Researcher: The surface this nanobody covers is a stretch of helices and connecting loops, part charged and part hydrophobic, on a DNA-binding helix-turn-helix protein from Oscillospiraceae, possibly one domain of it.

The target sequence is MGTEKSTLAIEIGRRIAERRKQLGLTQAQAAEKAGLTQQFFASVETGAKNIRAESIIKVSRALNISADFLLTGIVTDLDRHQVMKMLEPLDERQFLEIQNIIRDILKFGGCPPEI

The starting nanobody is EVQLLESGGGLVQPGGSLRLSCAASGRTISSLTMAWFRQAPGKERELVSEIRPGGRIWYADSVKGRFTISRDNSKNTLYLQMNSLKPEDTAVYYCNAQLPLYYFVLSYWGQGTLVTVSS

Modelled complex:
């Protein structure tokens, strides 16, 4: 029931679902990869269940994303510096291609494009 | 820009073997998460196997023990050795390269190579 879901659980579930879709995975495939049941994974994505520490570790590993970001949604200054370092060797054409991709991602508030 | 070109598909009898290759250009694959996906007619594309930059490998339960993913960084090429093939392995196999930009994933896909397993 919606009044029983916490705002935190809903936000965690949304970030998990967005990352899963970016990887091209169905809920069933992501659950298999994480060693979880599809029913549990789906419940976590909707915010119907609070995810416990062991499960967030499994999910973060399966989806190749930090548990800190899944739990908090916060991008640290260190993470931003590391992304900037990844961009340093790009030539101008490559950098412009990255800018176009970033612009598409940030469109209308930063929702990722559907894969 | 990463470009991926698959090869090695074909027709094979049940129990047979095939080796798929994916030649990459534009970026070294050692820094990418590389994967094989497959899509059978009328079905959703599914992850078959994945290898991460650090060498961690994952296999779908349906292929464990029969398929082996590997890469040759000197040739910038990803491989999938498929043994003990079954008719249900029939699909178009796609090479996939993923560059995680922390909170987003930039994916690159090949054109696919058809694998048909039938007697």
């Amino acid at each position: 029931m919606g009044t029983e879901k916490s705002t935190l659980a809903i936000e965690i579930g949304r970030r998990i679902a967005e990352r899963r879709k970016q990887l091209g995975l169905t809920q069933a495939q992501a659950a298999e990869k994480a060693g979880l049941t599809q029913q549990f994974f789906a419940s976590v994505e909707t915010g119907a269940k609070n995810i416990r520490a062991e499960s967030i570790i499994k999910v973060s590993r399966a989806l190749n994303i930090s548990a800190d970001f899944l739990l908090t949604g916060i991008v640290t200054d260190l993470d931003r510096h590391q992304v900037m370092k990844m961009l340093e060797p790009l030539d101008e054409r490559q950098f412009l291609e990255i800018q176009n991709i970033i612009r598409d991602i940030l469109k209308f508030g930063g929702c990722p494009p559907e894969i | 820009e990463v470009q991926l070109l698959e090869s090695g598909g074909g027709l094979v009898q049940p129990g047979g073997s095939l080796r798929l290759s994916c030649a990459a250009s534009g970026r070294t694959i050692s820094s990418l998460t590389m994967a094989w996906f497959r899509q059978a007619p009328g079905k959703e594309r599914e992850l078959v196997s994945e290898i991460r930059p650090g060498g961690r490998i994952w296999y779908a339960d349906s292929v464990k023990g029969r398929f082996t993913i590997s890469r040759d960084n000197s040739k910038n090429t990803l491989y999938l050795q498929m043994n003990s093939l079954k008719p249900e392995d029939t699909a178009v196999y796609y090479c996939n390269a993923q560059l995680p930009l922390y909170y987003f994933v930039l994916s690159y896909w090949g054109q696919g190579t058809l694998v048909t397993v039938s007697s």

Modeller: Every structure and outcome here is a computational prediction, judged where the chains meet, and none is a measurement. Numbering runs sequentially along each chain, without an antibody scheme. Mutations are always in the binder, and each mutant is compared with the parent sequence, the best design so far.

Researcher: What does W58D do in CDR2?

Modeller: The modelled interface deteriorates sharply. Trp58 lies against the target's Glu32 and Lys33, whereas the mutant has no reliable placement. Aspartate probably gives up a broad contact surface while bringing negative charge near Glu32.

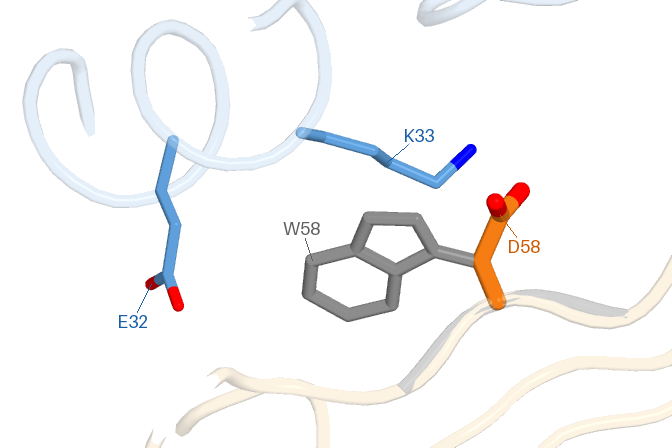
W58D, overlaid on the parent's pose, beside target Glu32 and Lys33, with the old side chain gray, the new one orange and target residues blue. Dashes in these pictures mark polar contacts in a single prediction; the text follows the consensus of the predictions, so the two can differ.

Researcher: And P100Y with Y103L, in CDR3?

Modeller: The modelled interface is essentially unchanged, so the parent stays. Tyr100 rests on target Arg19, Leu23 and Asn64, where proline made only glancing contact. Leu103 still meets target Phe69 and Val75 but cannot keep tyrosine's hydrogen bond to Asp79. Gains and losses may cancel.

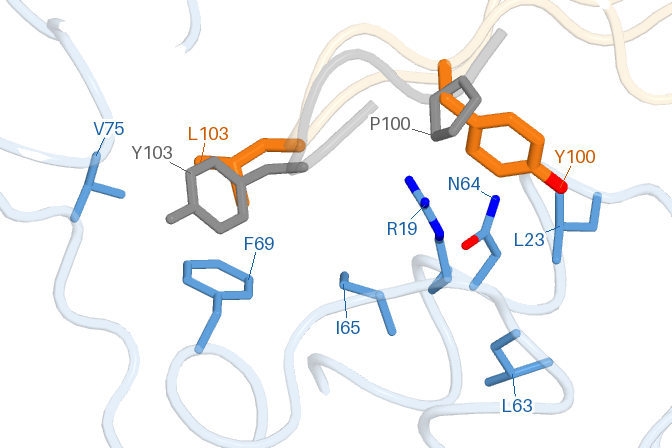
P100Y and Y103L among target Arg19, Leu23, Asn64, Phe69 and Val75.

Researcher: What about F104D, further along that loop?

Modeller: It is expected to hurt. Phe104 touches target Ile105. With aspartate, the binder repositions, and residue 104 forms a salt bridge with target Lys85 and a backbone hydrogen bond to Arg19, while binder Tyr102 loses its bond to target Gln82. The new charge pair apparently cannot make up for the ring and the original arrangement.

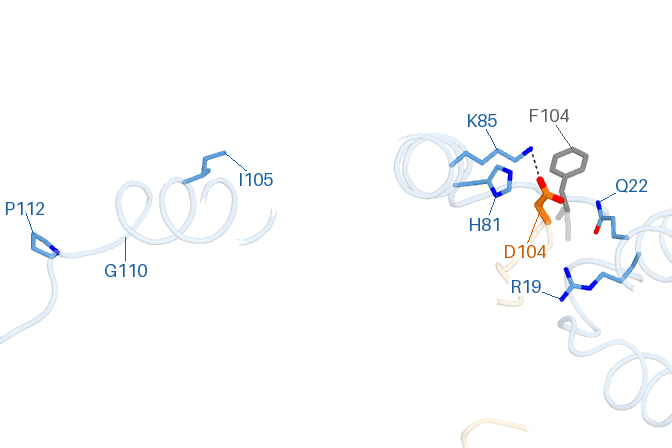
F104D with target Arg19, His81, Lys85 and Ile105.

Researcher: How does Y103K fare?

Modeller: The modelled interface improves, and this becomes the parent sequence. Lys103 gives up tyrosine's contacts with target Val75 and Asp79, keeps Phe69, and hydrogen-bonds to Gln22 through its backbone. Binder Tyr102 moves onto target Val75, Phe104 gains a backbone bond to Arg19, and framework Phe37 meets Leu25. Lysine forms no salt bridge here, so the benefit may come from a better-seated loop.

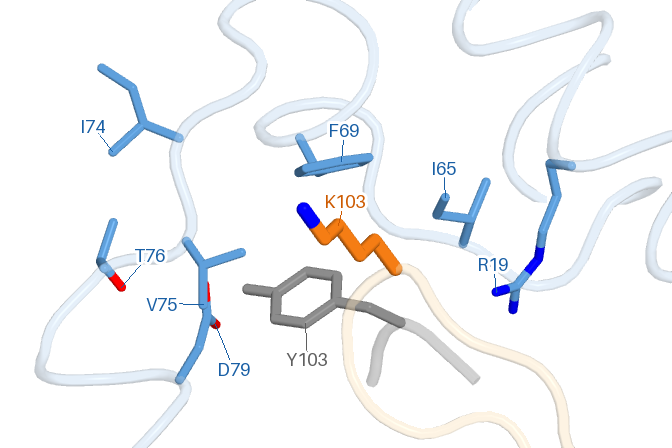
Y103K near target Phe69, Val75 and Asp79.

Researcher: What happens with F104H?

Modeller: It makes no real difference to the modelled interface, and is not kept. Either residue bonds to target Arg19 through the backbone, which plausibly explains why one ring can replace the other.

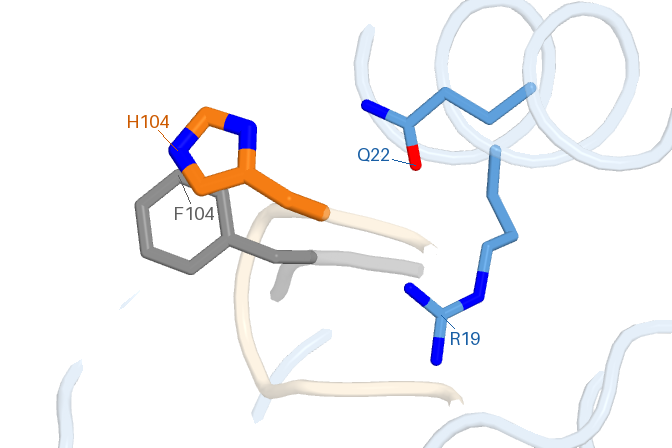
F104H beside target Arg19 and Gln22.

Researcher: And R52Y in CDR2, with Y108L in CDR3?

Modeller: Together they are expected to hurt badly. No dependable pose emerges. In the parent, Arg52 hydrogen-bonds to the backbone of target Ala62 and Arg61 and leans on Asn64, while Tyr108 has no persistent partner. That makes the arginine the likelier loss, though the pair cannot prove it.

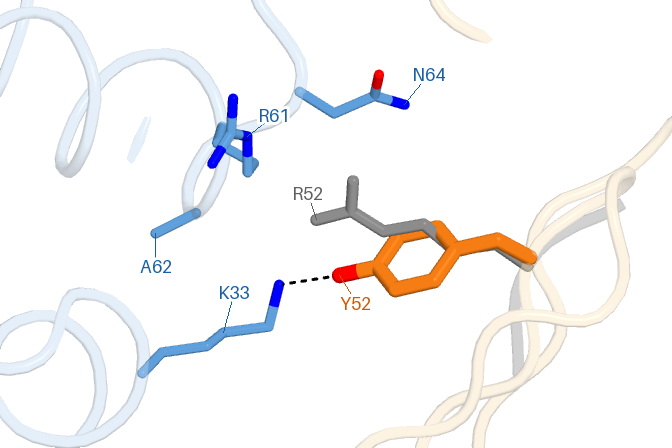
R52Y with target Lys33, Arg61, Ala62 and Asn64.

Researcher: What does E50Q do in CDR2?

Modeller: It causes a large deterioration in the modelled interface. The salt bridge from Glu50 to target Lys33 becomes a neutral hydrogen bond, and framework contacts rearrange, with binder Leu47 leaving Lys33. Glutamine is nearly the same shape, so the charge seems to matter, perhaps also because it offsets binder Arg52 near that lysine.

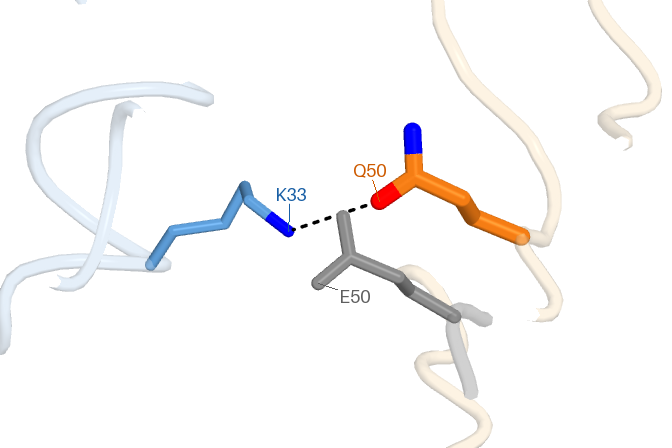
E50Q facing target Lys33.

Researcher: And E50D, alongside S107Y in CDR3?

Modeller: The modelled interface deteriorates severely, leaving no trustworthy pose. Aspartate keeps the charge but may be too short to reach target Lys33. Ser107 has no regular target contact, yet tyrosine could crowd the loop, so either mutation may be responsible.

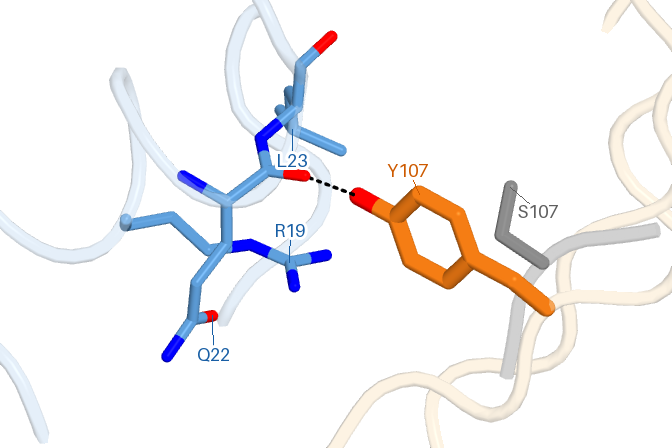
S107Y with target Arg19, Gln22 and Leu23.

Researcher: What about V105T with L106F, both in CDR3?

Modeller: A heavy loss is expected, and the binder's placement becomes uncertain. Val105 nestles against target Arg19, Gln22 and Leu23, and Leu106 against Ile105. Threonine adds a hydroxyl to a nonpolar contact and phenylalanine adds bulk, and either could spoil the fit.

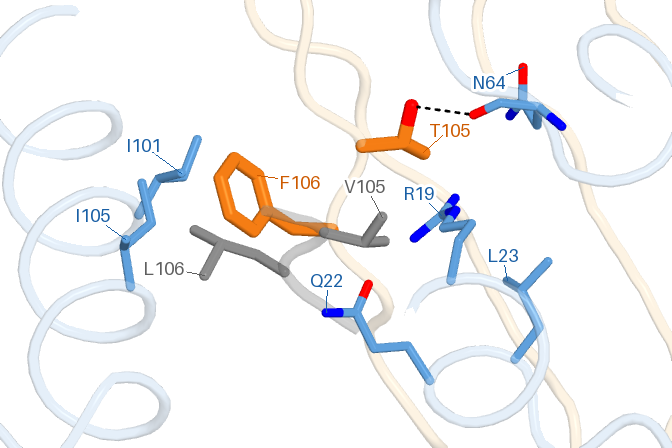
V105T and L106F among target Arg19, Gln22, Leu23 and Ile105.

Researcher: How about R27W in CDR1, with Y102K in CDR3?

Modeller: This pair is expected to help, and both mutations enter the parent sequence. Arg27 had no lasting partner, but tryptophan reaches target Ile98. Where Tyr102 touched target Val75, lysine forms salt bridges with Asp68 and Asp79, lies along Phe69 and bonds to Arg19 through its backbone. Binder Leu101 also gains a backbone bond to Arg19 as Phe104 loses its own. A hydrophobic ring beside isoleucine and a positive charge beside acids both make sense, so neither gets sole credit.

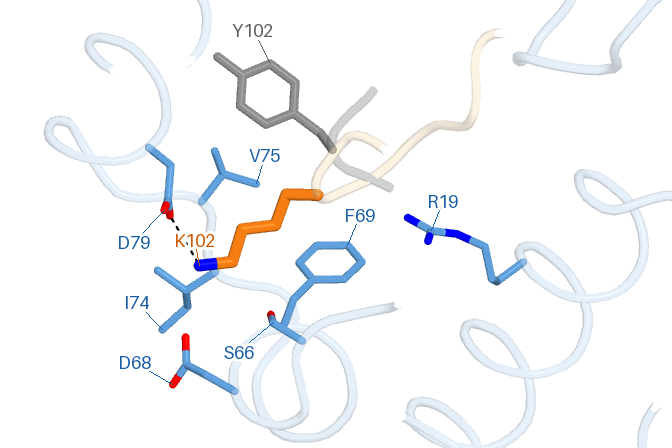
Y102K with target Arg19, Asp68, Phe69, Val75 and Asp79.

Researcher: What follows from K102R with S107D?

Modeller: The modelled interface deteriorates greatly, with no convincing pose. Arginine keeps the charge, but its broader tip may not fit where lysine meets target Asp68 and Asp79. Aspartate at the otherwise unengaged position 107 could equally be the cause.

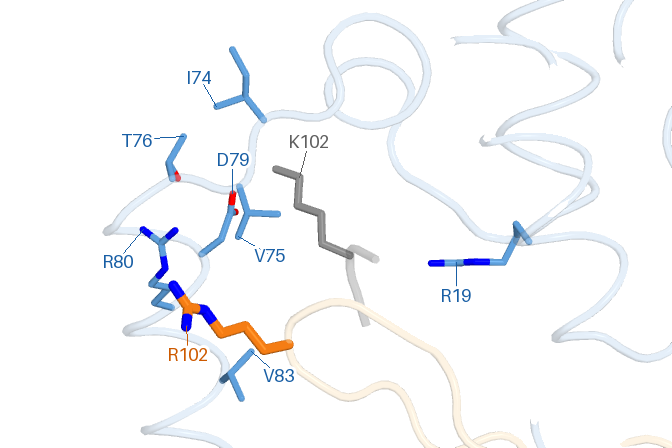
K102R, overlaid on the parent's pose, near target Arg19, Val75 and Asp79.

Researcher: And L106G with S107R?

Modeller: They are expected to hurt a great deal. Again the binder cannot be placed with confidence. Glycine removes the side chain that covers target Ile101 and Ile105 and may loosen the loop, though the arginine's share is unknown.

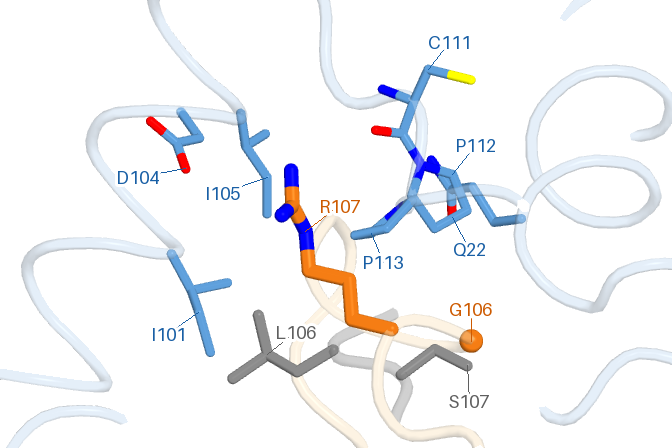
L106G and S107R, overlaid on the parent's pose, near target Ile101, Asp104 and Ile105.

Researcher: What do P100V and F104Y do?

Modeller: They improve the modelled interface and are carried into the parent sequence. Valine touches target Asn64, as proline does by this stage. Phe104 only grazed target Arg19 and Gln22, whereas Tyr104 rests against Gly110 and Pro112 and hydrogen-bonds to the Gly110 backbone. That suggests the hydroxyl is useful, although valine may contribute too.

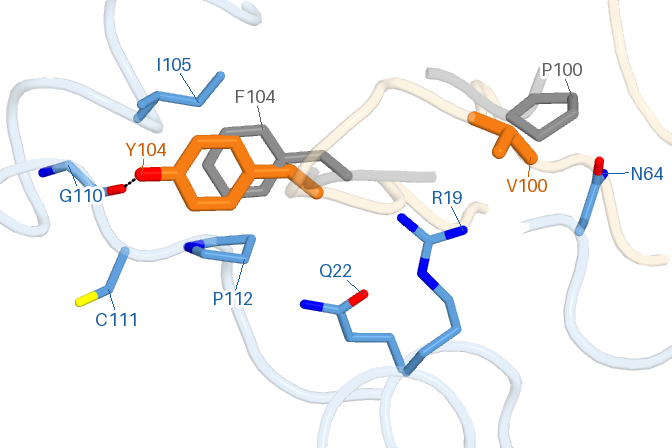
P100V and F104Y with target Asn64, Gly110 and Pro112.

Researcher: What about W58H with L101F?

Modeller: The modelled interface deteriorates markedly. His58 keeps target Lys33 but loses Glu32. Phe101 lacks leucine's backbone bond to target Arg19 and finds no stable replacement. Binder Lys102 also leaves target Phe69, and Tyr104 leaves Pro112.

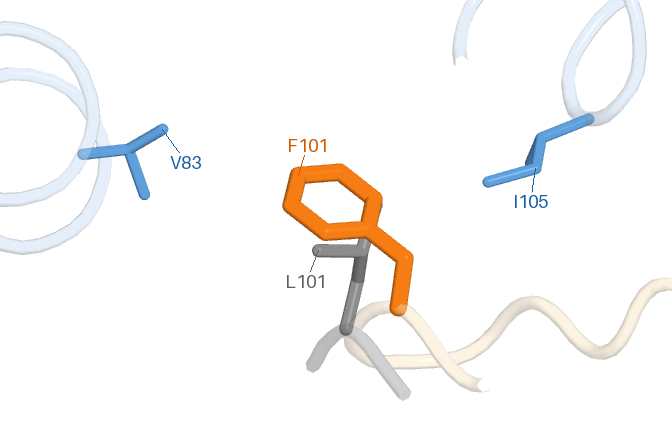
L101F, from the double mutant, near target Val83 and Ile105.

Researcher: And L101F alone?

Modeller: It is expected to hurt, though less than the pair. The same Arg19, Phe69 and Pro112 contacts on the target disappear, so the ring probably displaces the loop. The milder loss implies that W58H does harm of its own, consistent with position 58 needing a large surface.

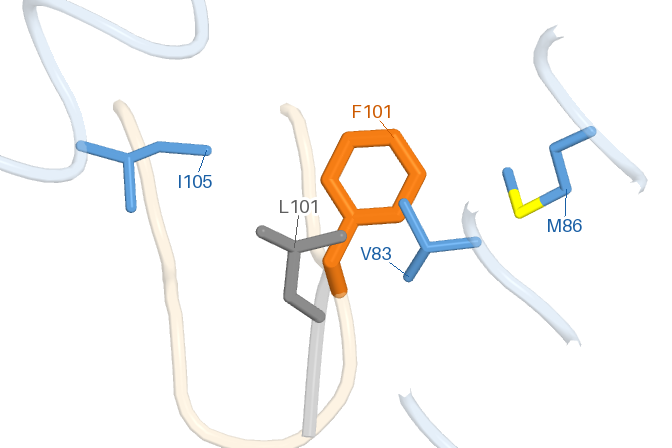
L101F with target Val83, Met86 and Ile105.

Researcher: What if L101F is combined with L106D?

Modeller: A steep deterioration follows in the modelled interface. Both residues disengage, giving up target Arg19, Ile101 and Ile105. The binder sits differently, and its Trp27 comes off target Ile98. Since this exceeds the loss from L101F alone, aspartate seems to add to the damage.

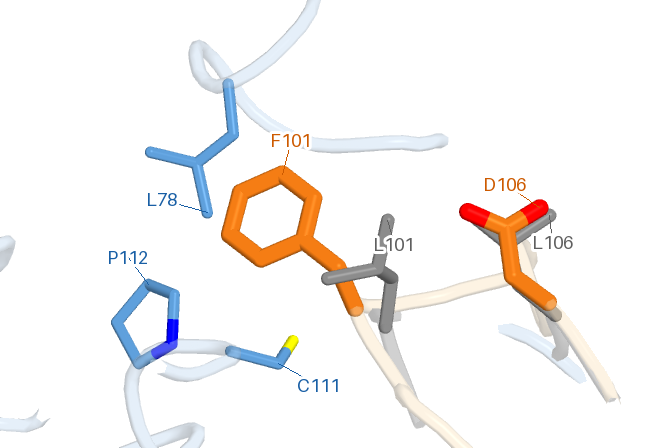
L101F and L106D, with the old binder overlaid on the new pose, near target Leu78, Cys111 and Pro112.

Researcher: How does R52Y fare with V100P?

Modeller: This mutant is expected to hurt. Tyr52 hydrogen-bonds to target Lys33 but loses arginine's bonds to the Arg61 and Ala62 backbone, while Pro100 still touches Asn64. Both mutants carrying Tyr52 lose ground, which suggests arginine suits this spot, but neither isolates it.

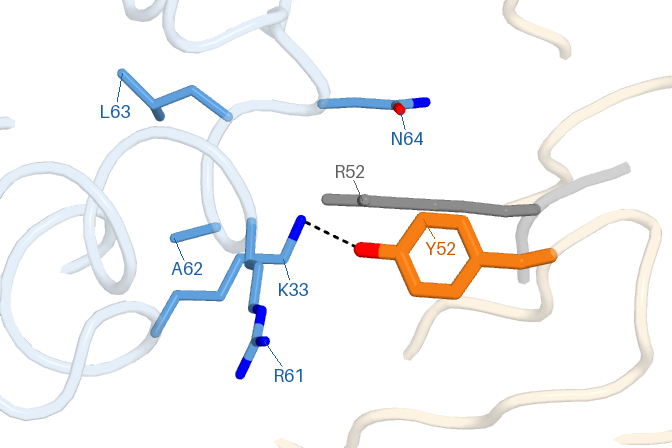
R52Y beside target Lys33, Arg61, Ala62 and Asn64.

Researcher: And L106D by itself?

Modeller: The modelled interface deteriorates. Aspartate abandons target Ile101 and Ile105, and the binder moves, losing contacts with target Ile98 and Pro112 as well. A small charged group appears ill suited to this hydrophobic helix face.

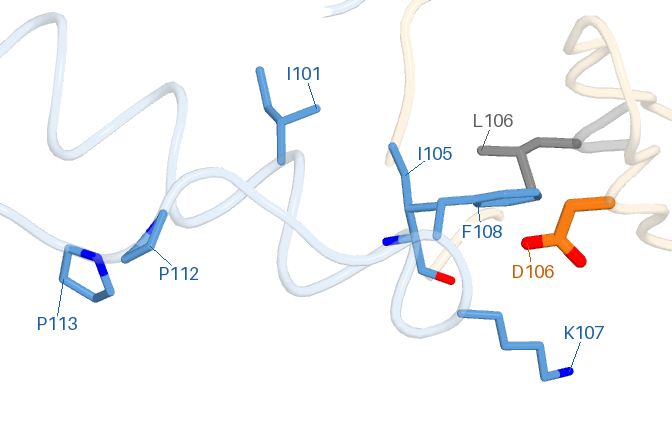
L106D near target Ile101, Ile105 and Pro112.

Researcher: Which design comes out best overall?

Modeller: The one carrying R27W, P100V, Y102K, Y103K and F104Y. Its modelled interface is greatly improved over the start, although the prediction is only moderately confident and real binding is unknown.

Its sequence is EVQLLESGGGLVQPGGSLRLSCAASGWTISSLTMAWFRQAPGKERELVSEIRPGGRIWYADSVKGRFTISRDNSKNTLYLQMNSLKPEDTAVYYCNAQLVLKKYVLSYWGQGTLVTVSS

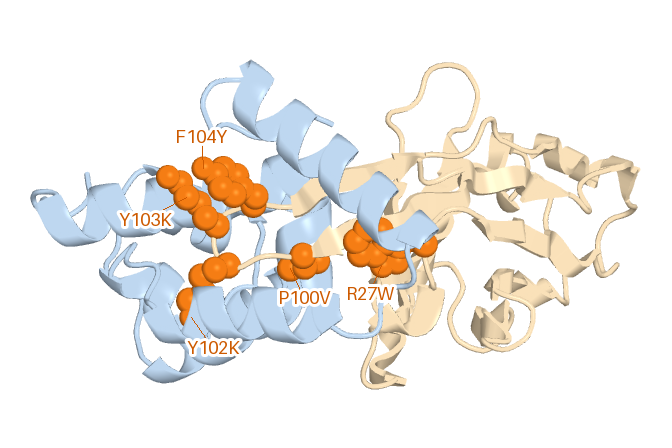
The final complex, with the target pale blue, the binder pale orange and side chains that differ from the start as orange spheres.

Researcher: So what does this target want from a binder?

Modeller: Around target Glu32 and Lys33, the predictions favor a broad tryptophan at binder position 58 and a negatively charged glutamate at 50, with Arg52 reaching the nearby target backbone. In CDR3, they favor Leu101, Lys102 and Lys103, whose backbones bond to target Arg19 and Gln22, while Lys102 pairs with Asp79. Hydrophobic side chains suit the rest: binder Val105 against target Leu23, and Leu106 and Trp27 against the helix bearing Ile98, Ile101 and Ile105. Binder Tyr104 adds a ring and a hydroxyl at target Gly110.

They disfavor neutralizing position 50, shrinking 58, phenylalanine at 101, and aspartate at 104 or 106. Support for the particular residues at 27, 52, 100, 102 and 105, and for tyrosine at 104, is less direct, because it comes from paired mutations. Replacing Ser107 also calls for caution, since every mutant that does so fares far worse, though always with another mutation alongside.